Q: The target is Cas2, a CRISPR-associated endoribonuclease, and the binder is a 94-residue helical miniprotein.

Target: MFLAIVSYDVCTRTPEGRRRLRQVARACEDYGQRVQNSVFECWVSSENFLMLRKRLVDIMDAGEDSVRIYFLGERWKGRVEHLGVKSVLDPQGPLIL

Starting binder: SKKYRRYVKLAKVVIIAGQYLRKGDYKKLRKYAKSAIKKAKNKKFRKNLKSLYKDLKKAKNRREVRKAIENFIYNSVKAFGLYKQLPFLLSILN

Where do they meet?

A: The binder's first helix lies across target strands carrying I5, V39 and Y70. Other contacts reach the target's W76 loop and its tail, L89 to L97. All structures and binding effects here are computed predictions, with no experimental measurement behind them.

Q: Take the binder swaps R22H and R62H together. R22, in helix 1, hydrogen-bonds to target Y70 and lies against the like-charged R68. R62, in helix 4, rests on target L89 and P91. What happens?

A: Predicted affinity is much lower, and the mutant has no reliable placement on the target. Histidine may lack the reach for these contacts, though either swap could be responsible.

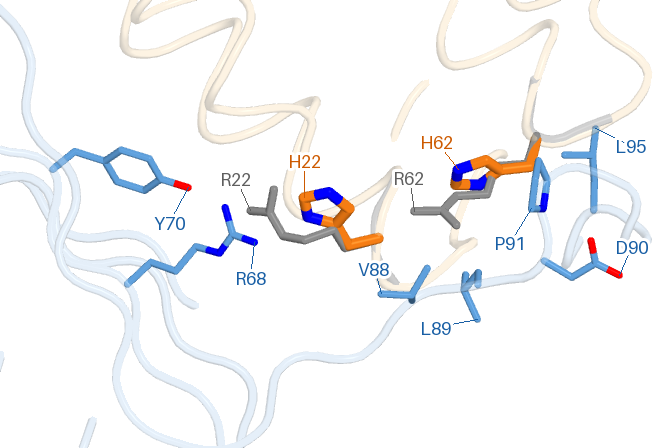
R22H and R62H near target R68, Y70, L89 and P91, with old side chains gray, new ones orange and target residues blue. The close-ups each come from a single predicted structure, whose polar contacts are dashed; some don't hold up in repeat predictions, and the text doesn't count them.

Q: What about K23Y? This helix 1 lysine sits against the target's D9.

A: The swap is expected to hurt badly, leaving the binding geometry uncertain. A bulky, neutral ring is probably a poor substitute for a flexible positive charge beside aspartate.

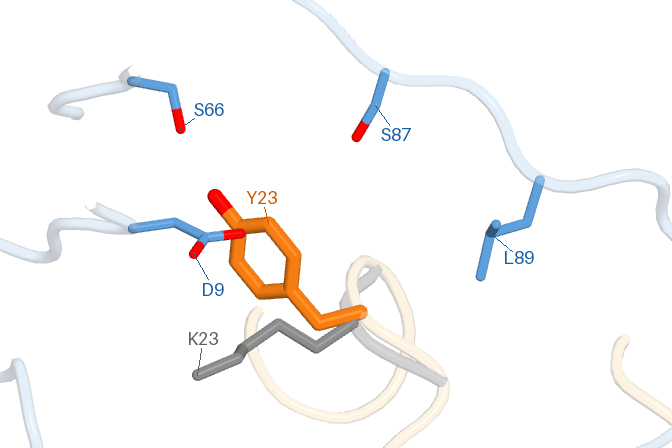
K23Y overlaid on the starting complex, near target D9, S87 and L89.

Q: Y53, in helix 3, has no consistent contact with the target. How does Y53L fare?

A: The modelled interaction gets far weaker, with no dependable pose. The contacts do not explain why.

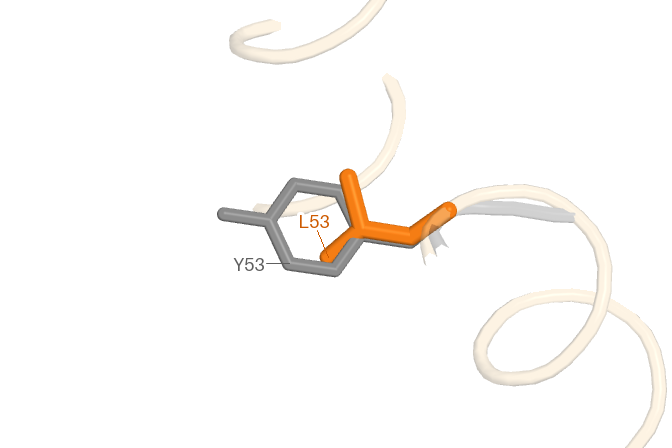
Y53L overlaid on the starting complex, with no target residue close enough to show.

Q: Y74, in helix 4, also lacks a steady partner on the target. And Y74R?

A: It is predicted to destabilize the complex greatly, and the binder's position becomes unclear. Any effect in this design is presumably indirect.

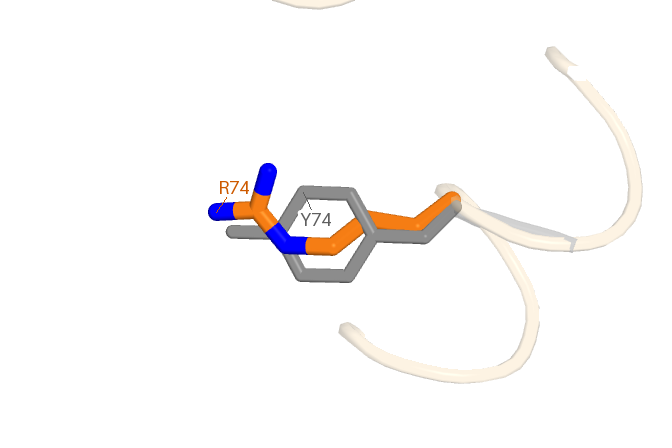
Y74R overlaid on the starting complex, with no target residue within drawing range.

Q: Y7, in helix 1, leans on target L72 and W76. What does Y7Q do?

A: Predicted binding is much weaker, without a trustworthy arrangement. Glutamine is smaller and more polar, so it likely covers those hydrophobic side chains less well than a ring.

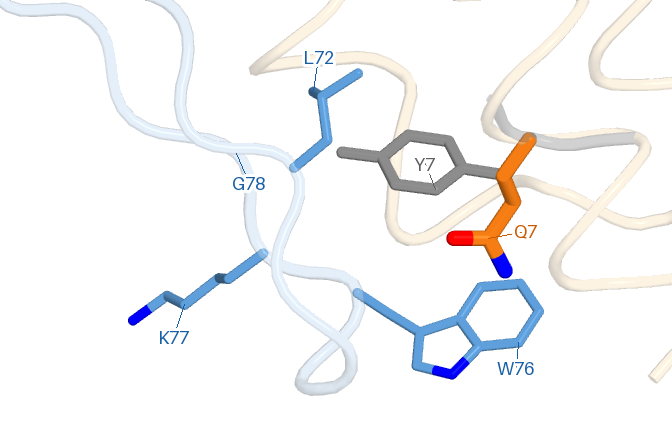
Y7Q overlaid on the starting complex, beside target L72 and W76.

Q: Consider R63M with F88M. R63, in helix 4, shares a backbone hydrogen bond with target P91. F88, in helix 5, nestles among target Y70, L72, G78 and R79.

A: Predicted affinity is far lower, and no clear pose emerges. Losing a well-surrounded ring is a plausible cause, but the two swaps cannot be separated.

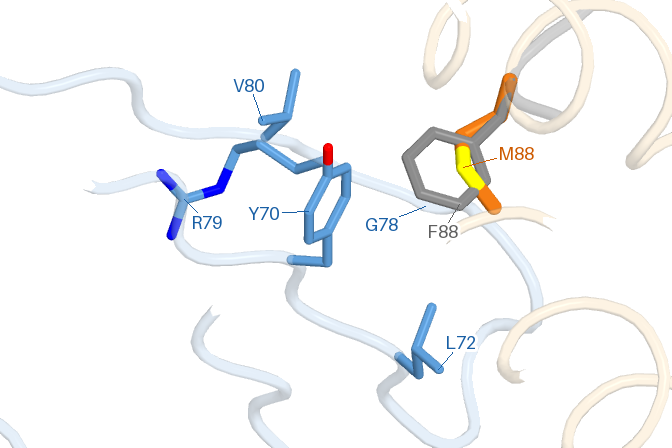
F88M overlaid on the starting complex, among target Y70, L72, G78 and R79.

Q: How about K23R with Q85M? K23 meets target D9, and Q85, in helix 5, touches target W76.

A: The pair is expected to hurt severely, and the mutant is not placed convincingly. Arginine keeps the positive charge, so its different shape, the methionine, or both may be at fault.

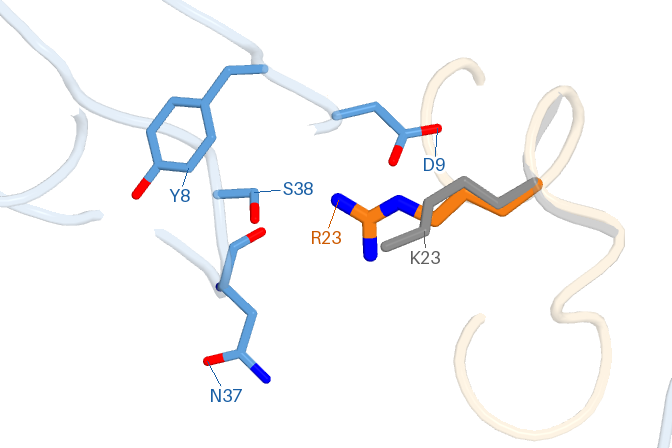
K23R overlaid on the starting complex, near target D9, N37 and S38.

Q: Y26, in helix 2, lies on L95 in the target's tail. What comes of Y26A?

A: The modelled interaction gets stronger, and this mutant becomes the baseline. A26 still touches L95 and adds a backbone hydrogen bond with target I96. Binder L21, D25 and R62 gain contacts with target L89, I96 and G93, respectively. Removing the ring probably lets the tail settle closer, backbone to backbone.

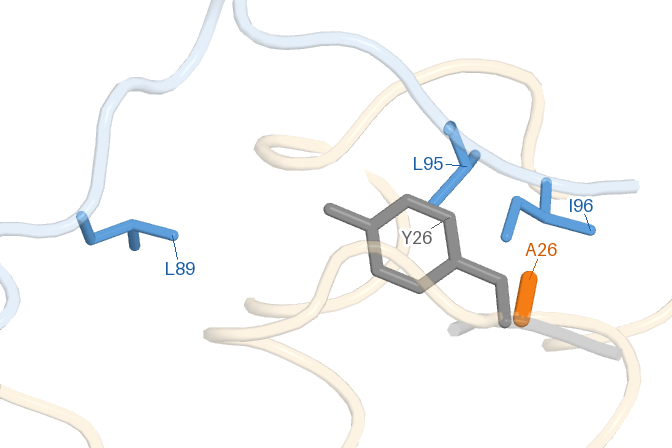
Y26A beside target L89, L95 and I96.

Q: On that baseline, what does F88P do to the ring that starts out against target Y70, L72, G78 and R79?

A: It is predicted to destabilize the complex sharply, with no credible pose. Proline removes the aromatic surface and lacks the backbone NH that a helix uses, so both packing and helix shape may suffer.

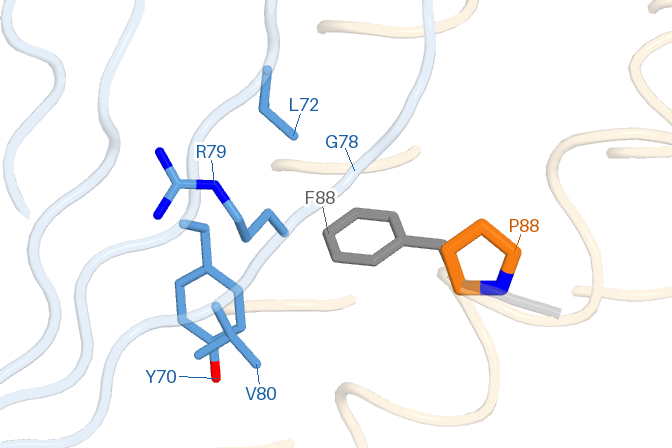
F88P overlaid on the baseline complex, near target Y70, L72, G78 and R79.

Q: Y53 still has no regular target contact. What does Y53L do with A26 present?

A: Predicted binding is about the same, so the baseline stays. L53 makes no steady contact either. The earlier large loss evidently depends on the surrounding design, perhaps because the starting pose is more easily upset.

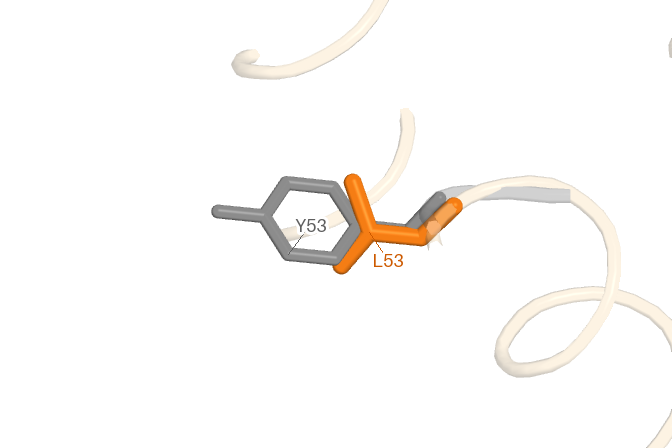
Y53L, with no target residue near enough to appear.

Q: D25, in the loop after helix 1, now touches target I96. What is the result of D25V?

A: Predicted affinity is much lower, and the pose is unresolved. Valine might seem a natural partner for isoleucine, but its branched side chain may disfavor a turn that aspartate accommodates.

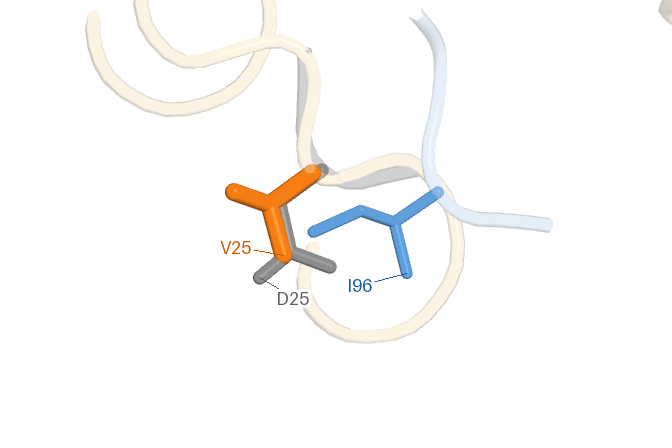
D25V overlaid on the baseline complex, next to target I96.

Q: Take Y20W with A59S. Y20, in helix 1, rests on target Q36 and hydrogen-bonds to it. A59, in a loop, only grazes target L95 and L97.

A: The modelled interaction is essentially unchanged, and neither swap is kept. W20 just brushes Q36, S59 stays marginal, and binder Y7 regains contact with target L72. The hydrogen bond to Q36 may be dispensable, unless other changes offset its loss.

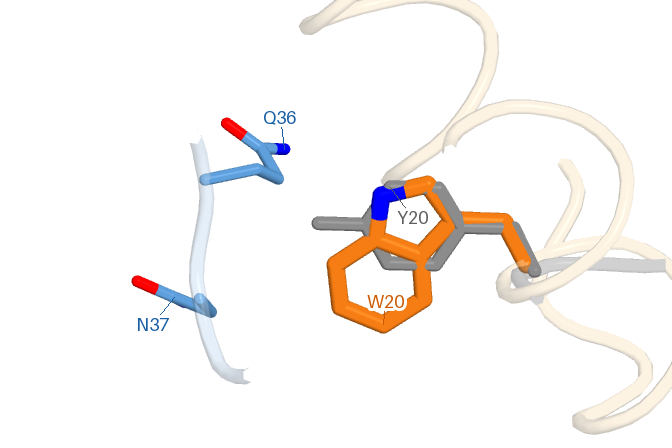
Y20W beside target Q36 and N37.

Q: I15, in the middle of helix 1, fits against target I5 and Y70. What about I15L?

A: It is expected to hurt greatly, and no well-defined pose remains. Leucine has the same size and similar hydrophobicity but branches farther from the backbone, which suggests that this spot selects for shape.

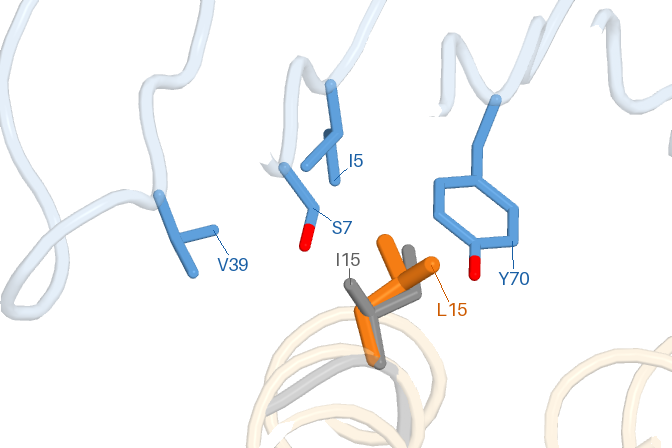
I15L overlaid on the baseline complex, among target I5, S7, V39 and Y70.

Q: R62 now lies along target L89, P91 and G93 and hydrogen-bonds to the backbone of P94. How does R62E fare?

A: Predicted binding is far weaker, with the binder's placement in doubt. Glutamate is shorter and cannot donate a side-chain hydrogen bond to a carbonyl, and target D90 may repel it. Reach and hydrogen bonding could also account for the loss in the mutant containing R62H.

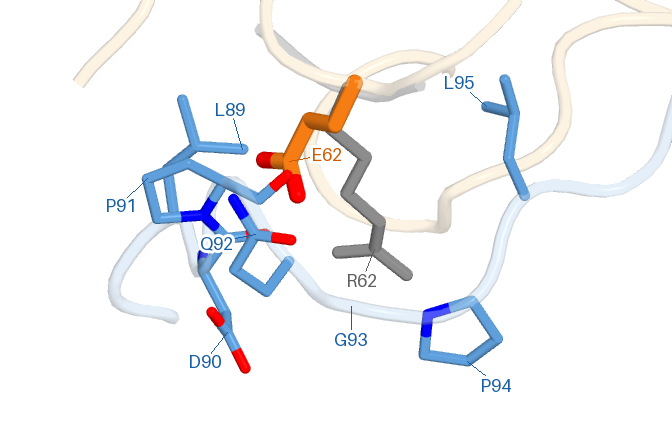
R62E overlaid on the baseline complex, along target L89, D90, P91, G93 and P94.

Q: What about K3A with A26Y? K3, in helix 1, lies against target W76, while A26 touches target L95 and bonds to the I96 backbone.

A: Together they are predicted to destabilize the complex markedly, leaving no reliable pose. Restoring tyrosine undoes an earlier gain, probably by crowding the tail. Shortening K3 may also uncover W76, but its share is unknown.

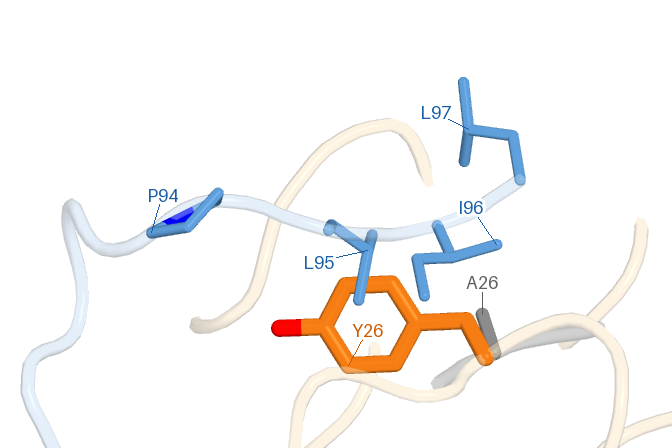
A26Y overlaid on the baseline complex, near target P94, L95, I96 and L97.

Q: Consider Q19M with K67R. Q19, in helix 1, hydrogen-bonds to target S7 and the backbone of Y8. K67, in helix 4, has no lasting target contact.

A: Predicted affinity is higher, and both swaps enter the baseline. M19 gives up the hydrogen bonds and packs against target V39, while R67 finds no steady partner. Binder Y7 picks up target L72, and binder D25 loses target I96. Hydrophobic packing may be worth more here than polar bonds that compete with water, though neither swap alone can take the credit.

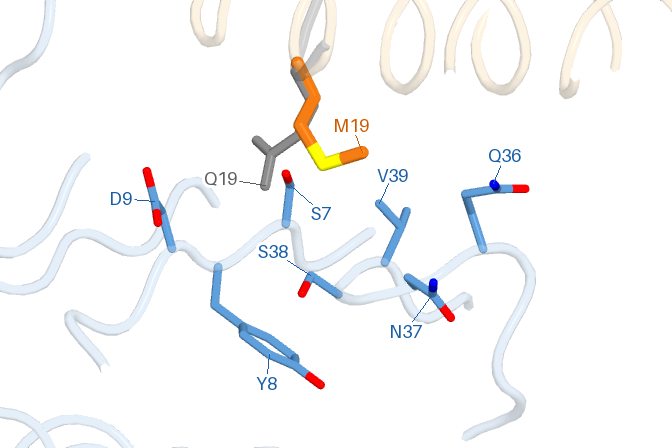
Q19M near target S7, Y8, Q36 and V39.

Q: Y74 remains without a consistent target contact. What does Y74R do on this baseline?

A: Predicted binding is stronger, so R74 is carried forward. It has no steady target contact either, so the contacts explain neither this gain nor the large loss on the starting design. Any influence on the binder's fold or charge apparently depends on the other residues present.

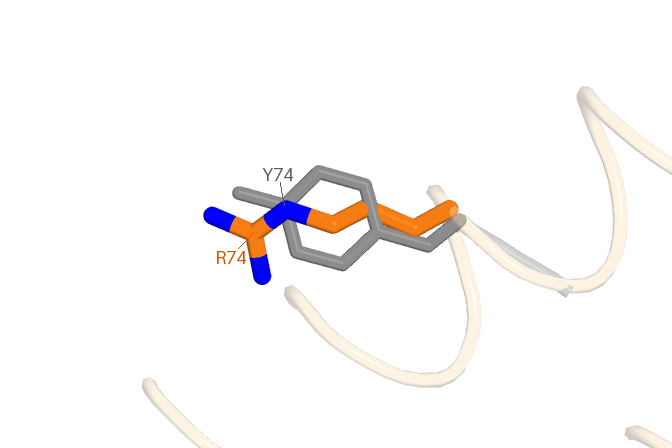
Y74R, with no target residue close enough to draw.

Q: L93, in helix 5, makes only a glancing contact with target L89. And L93Y?

A: The modelled interaction gets much weaker, and the baseline stands. Y93 has no consistent target contact, and the salt bridge between binder K23 and target D9 disappears. The larger ring may shift the binder's helices, disturbing a contact elsewhere.

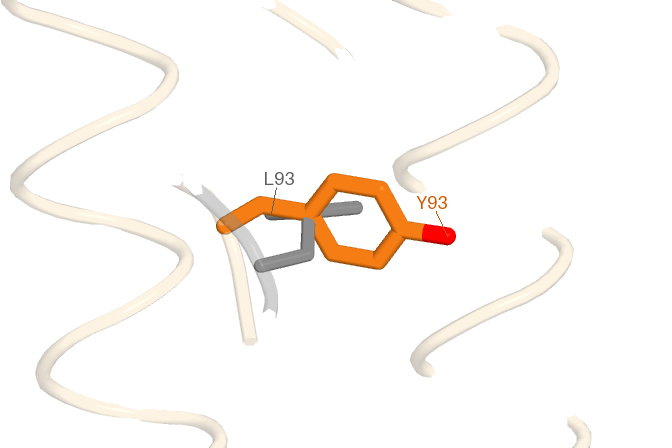
L93Y, with no target residue in drawing range.

Q: Which design comes out best overall?

A: The one carrying Q19M, Y26A, K67R and Y74R. Its predicted binding is far stronger than that of the start, and its interface is modelled with confidence.

Final binder: SKKYRRYVKLAKVVIIAGMYLRKGDAKKLRKYAKSAIKKAKNKKFRKNLKSLYKDLKKAKNRREVRRAIENFIRNSVKAFGLYKQLPFLLSILN

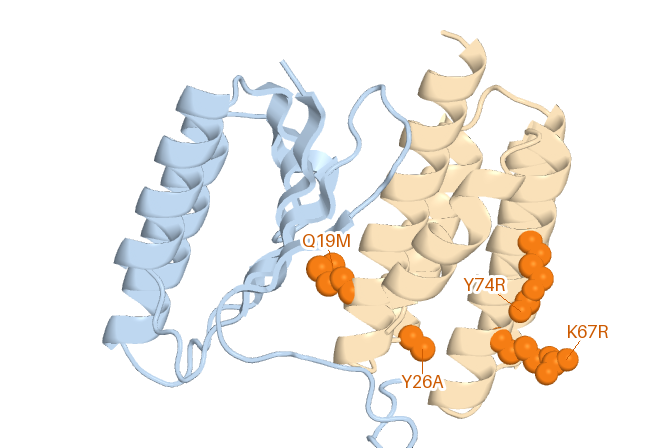
The whole final complex, with the target pale blue, the binder pale orange and the changed side chains as orange spheres.

Q: What does this target want from a binder?

A: The predictions favor a closely fitted, largely hydrophobic helix 1 across the target's strands, with isoleucine at binder position 15 against target I5 and Y70. Methionine at 19 covers target V39, although its benefit is seen only alongside K67R. Aromatic rings at binder positions 7 and 88 suit the region around target L72 and W76. Beside this packing, binder K12 and K23 form salt bridges with target E41 and D9, though position 12 is untested.

Along the target's tail, the predictions favor a small residue at binder position 26, where the binder's backbone bonds to target I96, and a long hydrogen-bond donor, arginine, at 62. They also favor keeping binder D25 and L93.

They argue against bulk at 26 or 93, tyrosine at 23, negative charge at 62, valine at 25, glutamine at 7, proline at 88 and even leucine at 15. Binder positions 53 and 74 make no steady contact, and their predicted effects change with the rest of the sequence, so swaps there need judging in each new design.